# Designing a minibinder against a plasmid stabilization protein

The target is a bacterial plasmid stabilization protein.

Target sequence: MKYQIEYSRTAQKTLMKMPRNTAELIRQKIWEVADNPSQARNVKALHHEIAGYRLRVGDWRVFFDLVNGAPRVLAVTAIRSRGGAYK

Starting binder sequence: QTEEEKKEEEEEAVEEAMRILGTYRRIMTRAVKALKKAKDKKKQVKKQLAFLDNKLRQGKKRYAKSPKAIRKIKKEINSMKKKLKALLNQ

Co-folded model of the target and the binder:
């Protein structure tokens, strides 16, 4: 079941600031989750954040929601590095 | 904690909340446009309302120490819910 991907302005800015190869890897891993969320690896449910889920990509953490209405959307609300190197 | 530090933390919380809510607003605006002609409008509106109710609950937990952030979250989520609910009166 495929989800459309929506990036927050903050997440887009974070992707633009990181090395291009790293941003491309993160976008690909997000796409893989959106293509089949039930089979996604490295995803954890969150209970004390507005975002419902976190995807791990190397040193990066992608915060997102699954919006299951019409349209189905994977909403990326923030992308952060471990240790806060990028905001 | 000084009064100035508390004010700065509150302003940061409000800014973060508004950025996140902006993404949900864009998604809900698209949902309203798509659902105006949808066959199963009632079911889809209920799904979007449930999502927004969950985000309000999580926002209250995340920003429990930030009354201004909670007020902004409530206002924005209720605005989105009102637009979605209006689809059921057409």
């Amino acid at each position: 079941m495929k989800y459309q991907i929506e990036y927050s302005r903050t997440a887009q800015k974070t992707l633009m600031k990181m090395p291009r190869n790293t941003a491309e890897l993160i976008r690909q891993k997000i796409w893989e989750v959106a293509d089949n969320p039930s089979q996604a690896r490295n995803v954890k449910a969150l209970h004390h954040e507005i975002a419902g889920y976190r995807l791990r990509v190397g040193d990066w953490r992608v915060f997102f929601d699954l919006v299951n209405g019409a349209p189905r959307v994977l909403a990326v609300t923030a992308i952060r590095s471990r240790g806060g190197a990028y905001k | 904690q000084t009064e100035e530090e508390k004010k700065e933390e509150e302003e940061e919380a409000v800014e973060e909340a508004m950025r996140i809510l902006g993404t949900y607003r864009r998604i809900m605006t698209r949902a309203v446009k798509a659902l105006k002609k949808a066959k199963d409008k009632k079911k889809q509106v209920k799904k979007q309302l449930a999502f927004l109710d969950n985000k309000l609950r999580q926002g209250k937990k995340r920003y429990a120490k930030s009354p201004k952030a909670i007020r902004k979250i409530k206002k924005e989520i209720n605005s989105m819910k009102k637009k979605l609910k209006a689809l059921l009166n057409q």

All structures here are computed, and every outcome is judged from a predicted interface rather than measured.

## 1. What happens on swapping binder Lys55 to Tyr in helix 2?

The swap is predicted to destabilize the complex severely. Lys55 lies against target Asp65, forms a salt bridge with it and hydrogen-bonds to the backbone of target Ile50. With tyrosine, no reliable binding arrangement emerges, probably because a neutral ring cannot replace the flexible, positively charged side chain. The starting design remains the current lead.

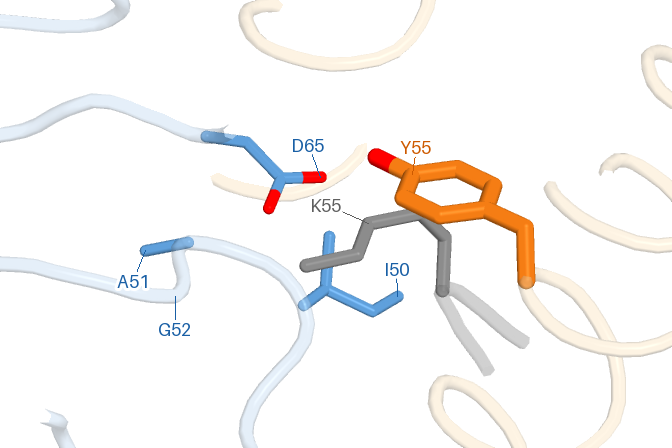
Binder Lys55 to Tyr, with the old side chain gray, the new one orange, and target Ile50, Ala51, Gly52 and Asp65 blue. Each close-up shows one of several predicted models, with close polar atoms joined by dashes; only those that persist from model to model count as bonds in the text.

## 2. How does the binder respond to Arg30 to Ala in helix 1?

Predicted binding is essentially unchanged, and the swap is not kept. Arg30 forms a salt bridge with target Glu6, whereas alanine makes no lasting contact. Binder Lys47 also loses touch with target Gly69. Both interactions appear dispensable here, the first perhaps because binder Arg26 also pairs with Glu6.

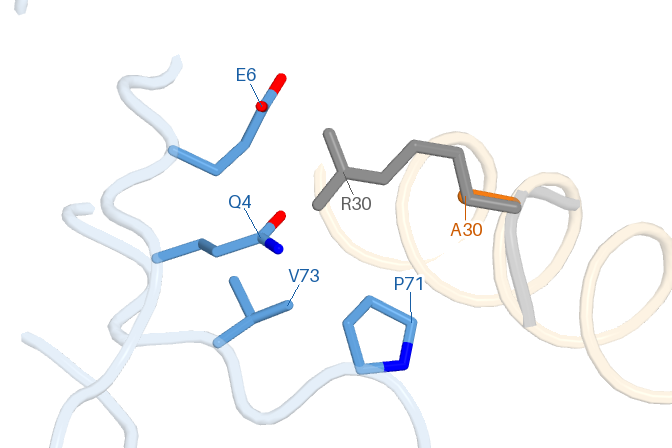
Binder Arg30 to Ala, near target Gln4, Glu6, Pro71 and Val73.

## 3. What follows from binder Phe51 to Met in helix 2?

This variant is expected to bind far more weakly and is dropped. Phe51 rests against target Asp65 and Val67, but with methionine the binder cannot be placed with confidence. Both side chains are hydrophobic, which suggests that the broad, rigid shape of the ring matters too.

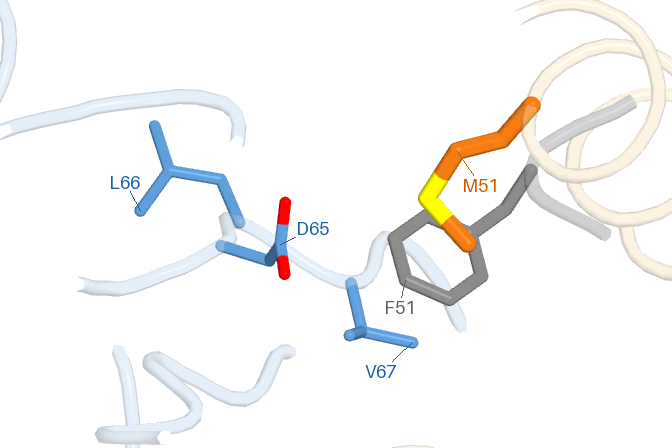
Binder Phe51 to Met, beside target Asp65, Leu66 and Val67.

## 4. What does binder Asn78 to Gln do in helix 3?

It is expected neither to help nor to hurt, so the current lead stands. Neither residue makes a persistent contact with the target, and lengthening an amide side chain away from the interface plausibly changes little.

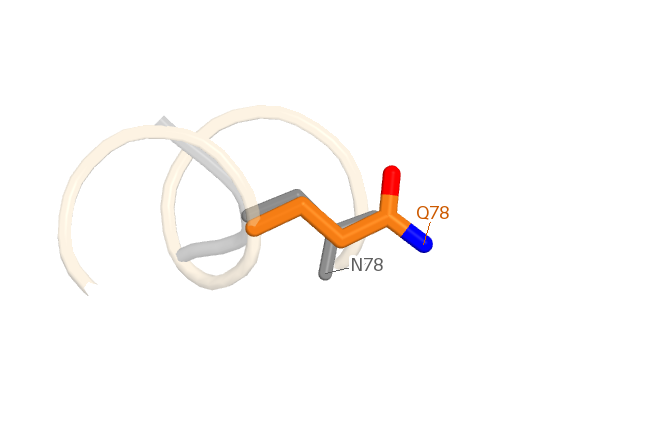
Binder Asn78 to Gln, with no target residue close enough to draw.

## 5. How does binder Tyr24 to Phe fare in helix 1?

A large loss of binding is predicted, and tyrosine stays. Tyr24 nestles against target Ile50, Asp65 and Thr77 and hydrogen-bonds to Asp65. Phenylalanine only grazes target Asp65, Ala75 and Thr77. Since only the hydroxyl is removed, its hydrogen bond probably both contributes directly and seats the ring.

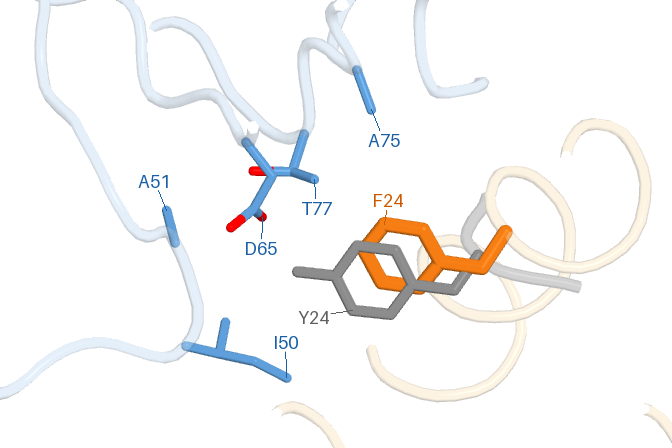
Binder Tyr24 to Phe, among target Ile50, Asp65, Ala75 and Thr77.

## 6. What is the effect of binder Ala34 to Gly in helix 1?

The swap is expected to hurt and is discarded. Alanine brushes target Ala70, while glycine has no steady contact. Elsewhere, binder Tyr24, Lys47 and Lys55 lose their packing against target Ile50, Gly69 and Asp65, respectively. Glycine tends to loosen helices, which may explain why the effect spreads.

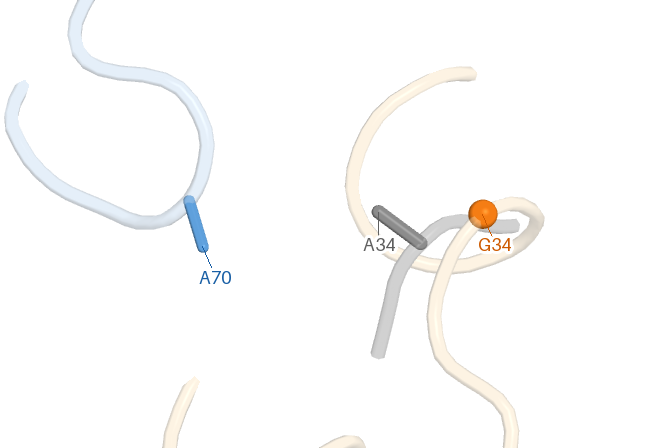
Binder Ala34 to Gly, next to target Ala70.

## 7. What if the binder combines Arg30 to Leu with Gly59 to Met?

The pair is predicted to weaken binding, and neither swap is kept. In helix 1, Leu30 trades the salt bridge with target Glu6 for packing against Glu6 and Pro71. In helix 2, Met59 presses on target Ile50, which glycine only skims, and binder Arg62 also gains contact there.

However, binder Glu16 loses its salt bridge to target Arg80, and binder Ile20 and Tyr24 lose packing against target Thr77 and Asp65, respectively. Since removing Arg30 is tolerated in variant 2, added bulk at position 59 is a reasonable suspect, though it is not tested alone.

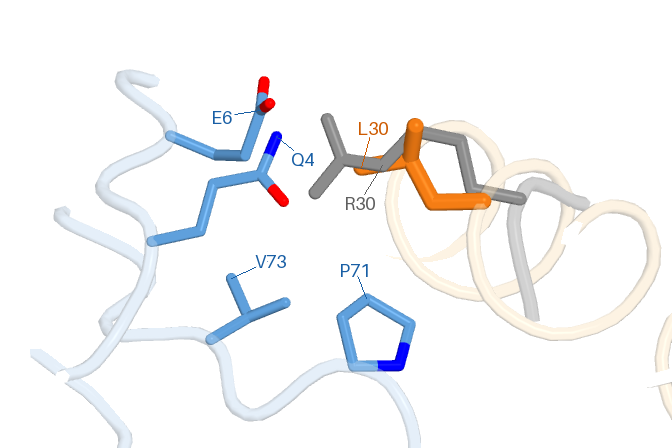
Binder Arg30 to Leu, near target Gln4, Glu6, Pro71 and Val73.

## 8. How do binder Tyr24 to Gln and Ile27 to Phe act together?

They are predicted to destabilize the complex greatly and are set aside. In helix 1 of the current lead, Tyr24 bonds to target Asp65, and Ile27 fits against target Glu6, Val67 and Val73. The variant has no dependable docking position. Losing one ring could leave a gap and adding another could cause crowding, but the effects cannot be separated.

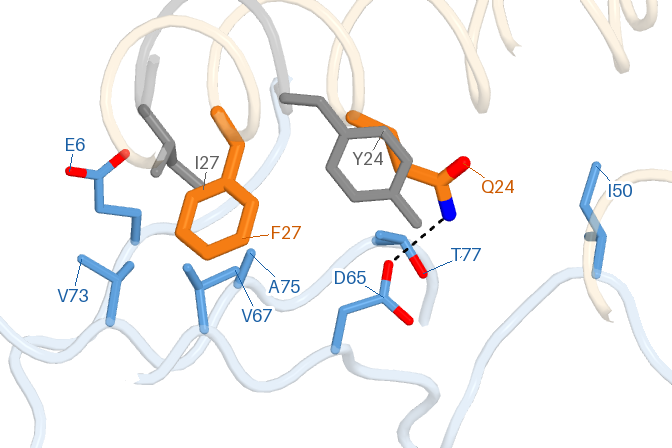
Binder Tyr24 to Gln and Ile27 to Phe, with target Glu6, Ile50, Asp65, Val67, Val73 and Thr77.

## 9. What comes of binder Ile27 to Glu?

Modelled binding is much weaker, so isoleucine stays. Its fit against target Glu6, Val67 and Val73 gives way to an uncertain placement of the whole binder. Glutamate would put a negative charge beside hydrophobic valines and another acid, a likely mismatch with both.

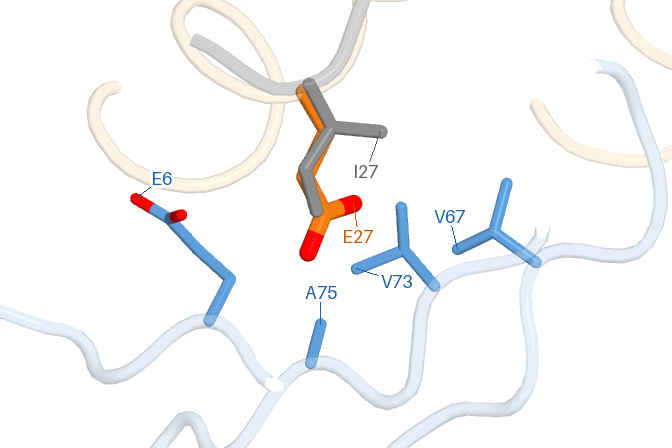
Binder Ile27 to Glu, overlaid on the earlier design's pose beside target Glu6, Val67, Val73 and Ala75.

## 10. What happens when binder Tyr24 to Gln accompanies Lys55 to Tyr?

This combination is expected to hurt badly and is rejected. Both original residues make polar contacts with target Asp65 and also engage target Ile50. Without them, no convincing complex is predicted. The Lys55 swap is already very damaging alone, so this variant says little about glutamine at position 24.

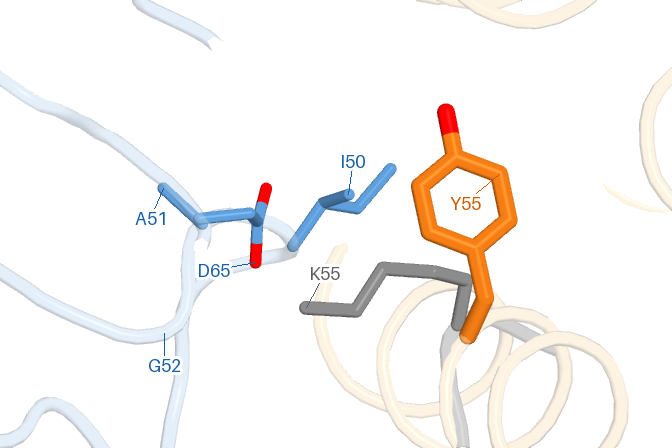
Binder Lys55 to Tyr, overlaid on the earlier design's pose near target Ile50, Ala51, Gly52 and Asp65.

## 11. How does the binder fare with Ile20 to Val and Phe51 to Met?

Predicted binding falls sharply, leaving the current lead in place. Ile20, in helix 1, sits against target Ile50 and Thr77, while Phe51 meets target Asp65 and Val67. The variant finds no well-defined position. Met51 alone does the same in variant 3, so the cost of the shorter valine is unknown.

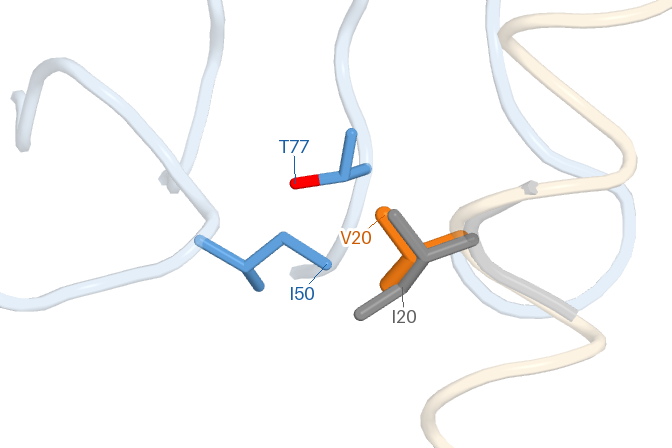
Binder Ile20 to Val, beside target Ile50 and Thr77.

## 12. What does binder Gly59 to Asp do in helix 2?

It is predicted to destabilize the complex strongly and is dropped. Glycine lies just within reach of target Ile50, and with aspartate the binding geometry becomes unreliable. Together with variant 7, this suggests limited room here, with a possible extra penalty for placing charge against a hydrophobic side chain.

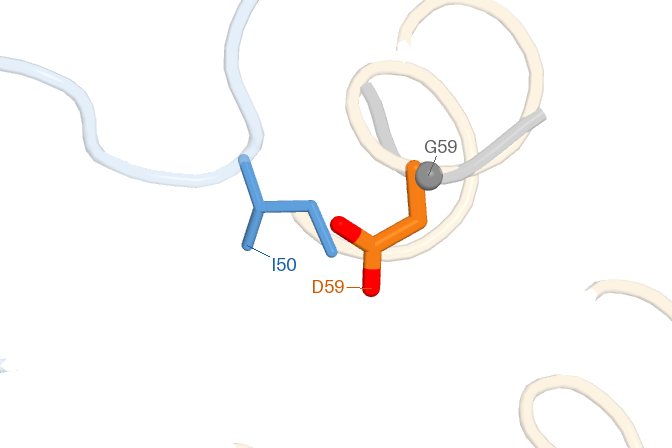
Binder Gly59 to Asp, overlaid on the earlier design's pose next to target Ile50.

## 13. What follows from binder Gln44 to Arg in helix 2?

Weaker binding is expected, so glutamine is retained. Gln44 touches target Ala70 and hydrogen-bonds to its backbone. Arginine keeps the packing but bonds to the backbone of target Gly69 instead, while binder Lys47 loses contact with Gly69. The longer side chain may fit this target loop less comfortably.

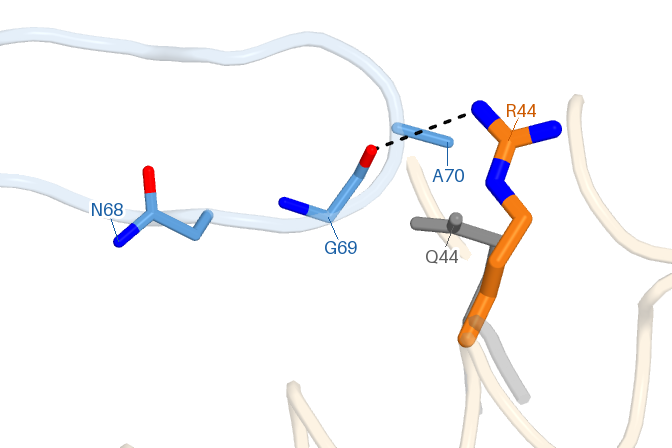
Binder Gln44 to Arg, alongside target Asn68, Gly69 and Ala70.

## 14. How does binder Gln48 to Arg fare in helix 2?

The complex is predicted to be about as stable as before, and the swap is not adopted. Gln48 lightly brushes target Val67, Gly69, Ala70 and Pro71, whereas arginine hydrogen-bonds to the Pro71 backbone. The contacts do not explain why the added bond brings no clear benefit.

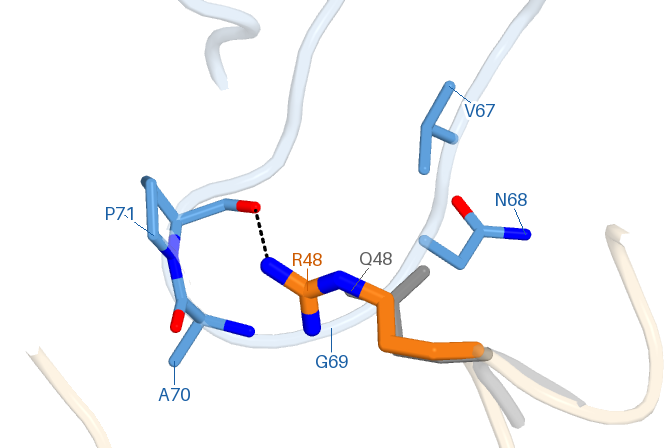
Binder Gln48 to Arg, beside the target stretch from Val67 to Pro71.

## 15. What is the effect of binder Tyr63 to Met in helix 2?

The swap is predicted to weaken binding greatly and is discarded. Tyr63 leans on target Ile50, but the methionine variant cannot be docked reliably. A flexible chain may be a poor substitute for the broad ring against this hydrophobic loop residue.

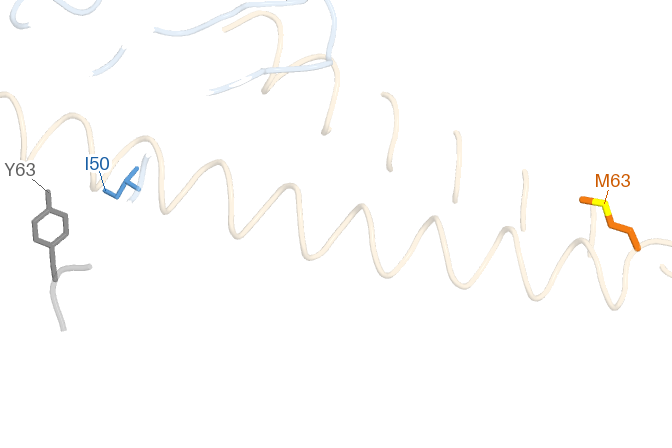
Binder Tyr63 to Met, overlaid on the earlier design's pose beside target Ile50.

## 16. What comes of binder Gln58 to Arg in helix 2?

This swap is predicted to stabilize the complex, and the variant becomes the current lead. Gln58 only skims the target loop from His47 to Ile50. Arginine hydrogen-bonds to the backbone of target Leu46, Glu49 and Ala51 and lies against Ile50. Its long reach and hydrogen-donating guanidinium group probably suit the loop's carbonyl oxygens.

Binder Lys61 also gains a hydrogen bond and packing with target His48, although binder Lys55 loses its packing against target Asp65.

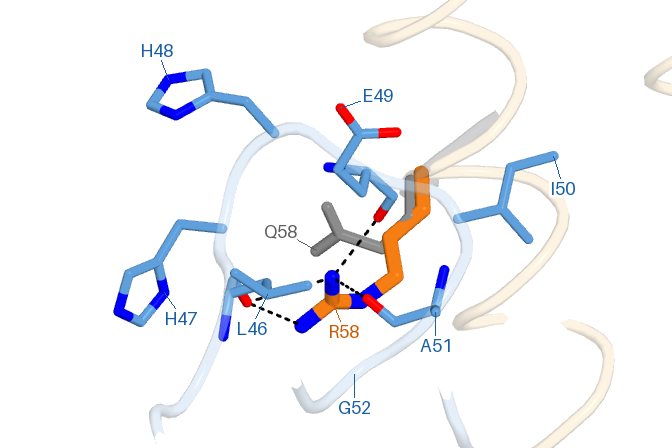
Binder Gln58 to Arg, beside the target stretch from Leu46 to Gly52.

## 17. What if the binder combines Ile20 to Asp with Lys61 to Thr?

Binding is expected to be far weaker than for the current lead, so neither swap is kept. Asp20 still meets target Ile50 but lacks isoleucine's contact with target Thr77. In helix 2, Thr61 gives up lysine's hold on target His48 and the His47 backbone. Binder Tyr24 also loses packing against target Asp65. Either charge beside Ile50 or the shorter reach at position 61 could be responsible, or both.

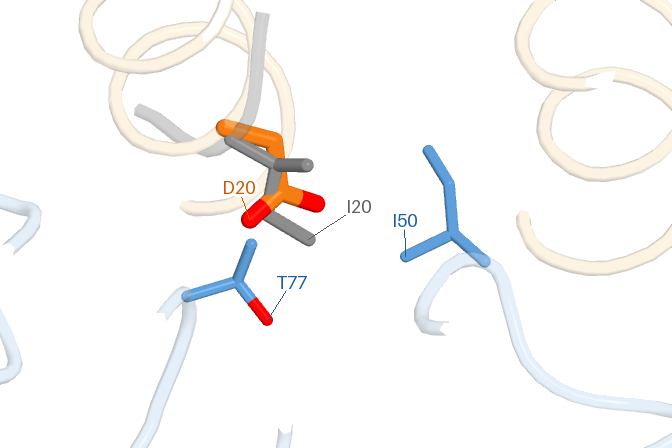
Binder Ile20 to Asp, near target Ile50 and Thr77.

## 18. How do binder Ala31 to Tyr and Ala34 to Leu act together?

These helix 1 swaps are predicted to strengthen binding, and both join Arg58 in the current lead. Ala31 scarcely reaches target Ala70 and Pro71. Tyrosine spreads across target Val67, Gly69, Ala70 and Pro71, hydrogen-bonding to the backbone of all but Ala70. Leu34 grazes target Ala70, as alanine does, and also Pro71.

Binder Lys47 gains packing and a backbone hydrogen bond with target Asn68. Meanwhile, binder Arg30 loses its salt bridge to target Glu6, and binder Gln44 and Lys61 lose hydrogen bonds to target Ala70 and His48, respectively. The new contacts center on Tyr31, but neither swap is tested alone, so the gain belongs to the pair.

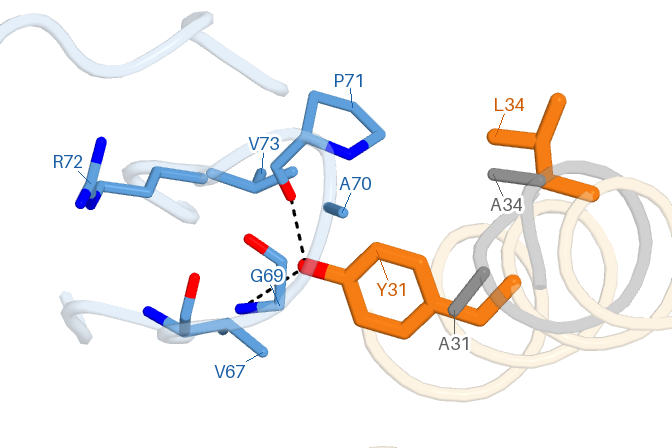
Binder Ala31 to Tyr and Ala34 to Leu, with target Val67, Gly69, Ala70 and Pro71.

## 19. What happens when binder Tyr24 to Ile accompanies Phe51 to Asn?

The pair is expected to hurt severely and is not kept. It removes the rings that flank target Asp65, along with tyrosine's hydrogen-bonding hydroxyl, and no trustworthy arrangement emerges. Variants 3 and 5 show that each position is sensitive even to milder swaps, so both may contribute.

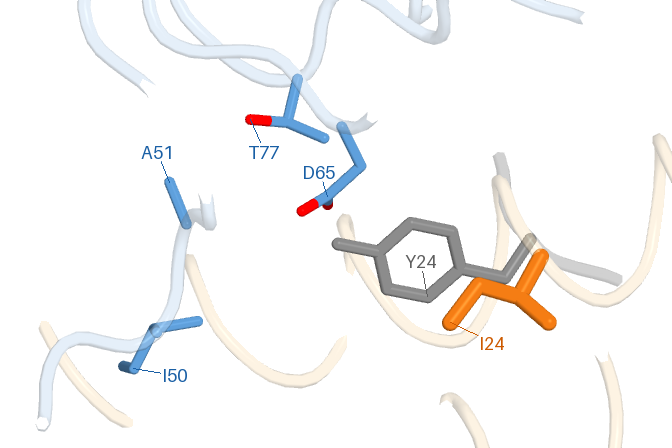
Binder Tyr24 to Ile, among target Ile50, Ala51, Asp65 and Thr77.

## What does this target want from a binder?

The best design is variant 18, which carries Ala31 to Tyr, Ala34 to Leu and Gln58 to Arg. Its interface is confidently modelled, and it is predicted to bind far better than the starting design.

Final binder sequence: QTEEEKKEEEEEAVEEAMRILGTYRRIMTRYVKLLKKAKDKKKQVKKQLAFLDNKLRRGKKRYAKSPKAIRKIKKEINSMKKKLKALLNQ

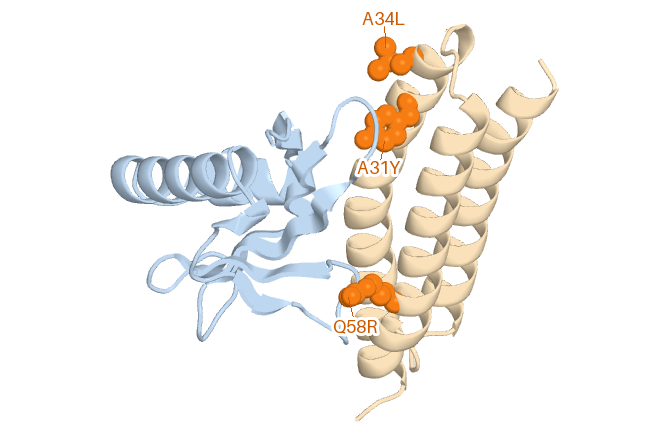
The final complex, with the target pale blue, the binder pale orange and side chains that differ from the start as orange spheres.

At the center of the interface, the predictions favor aromatic packing combined with polar partners for target Asp65. Binder position 24 calls for tyrosine with its hydroxyl, position 51 for a phenylalanine ring, and position 55 for a positively charged lysine. Nearby, hydrophobic binder Ile27 suits target Val67 and Val73.

Around target Ile50, the favored binder has hydrophobic Ile20, aromatic Tyr63 and tiny Gly59. The predicted gains come where weak contacts with target loops give way to packing and backbone hydrogen bonds: binder Arg58 along target Leu46 to Ala51, and binder Tyr31, introduced with Leu34, along target Val67 to Pro71. Binder Glu16, Arg26 and Arg62 add salt bridges to target Arg80, Glu6 and Glu49, respectively, though no swap tests them directly.

The predictions disfavor replacing the binder's interface rings, placing acids against hydrophobic target residues, and putting glycine at binder position 34 or arginine at 44. They tolerate alanine at binder position 30, arginine at 48 and glutamine at 78, without a clear gain. Overall, they favor extending the binder's hold on the target loops while preserving its central residues.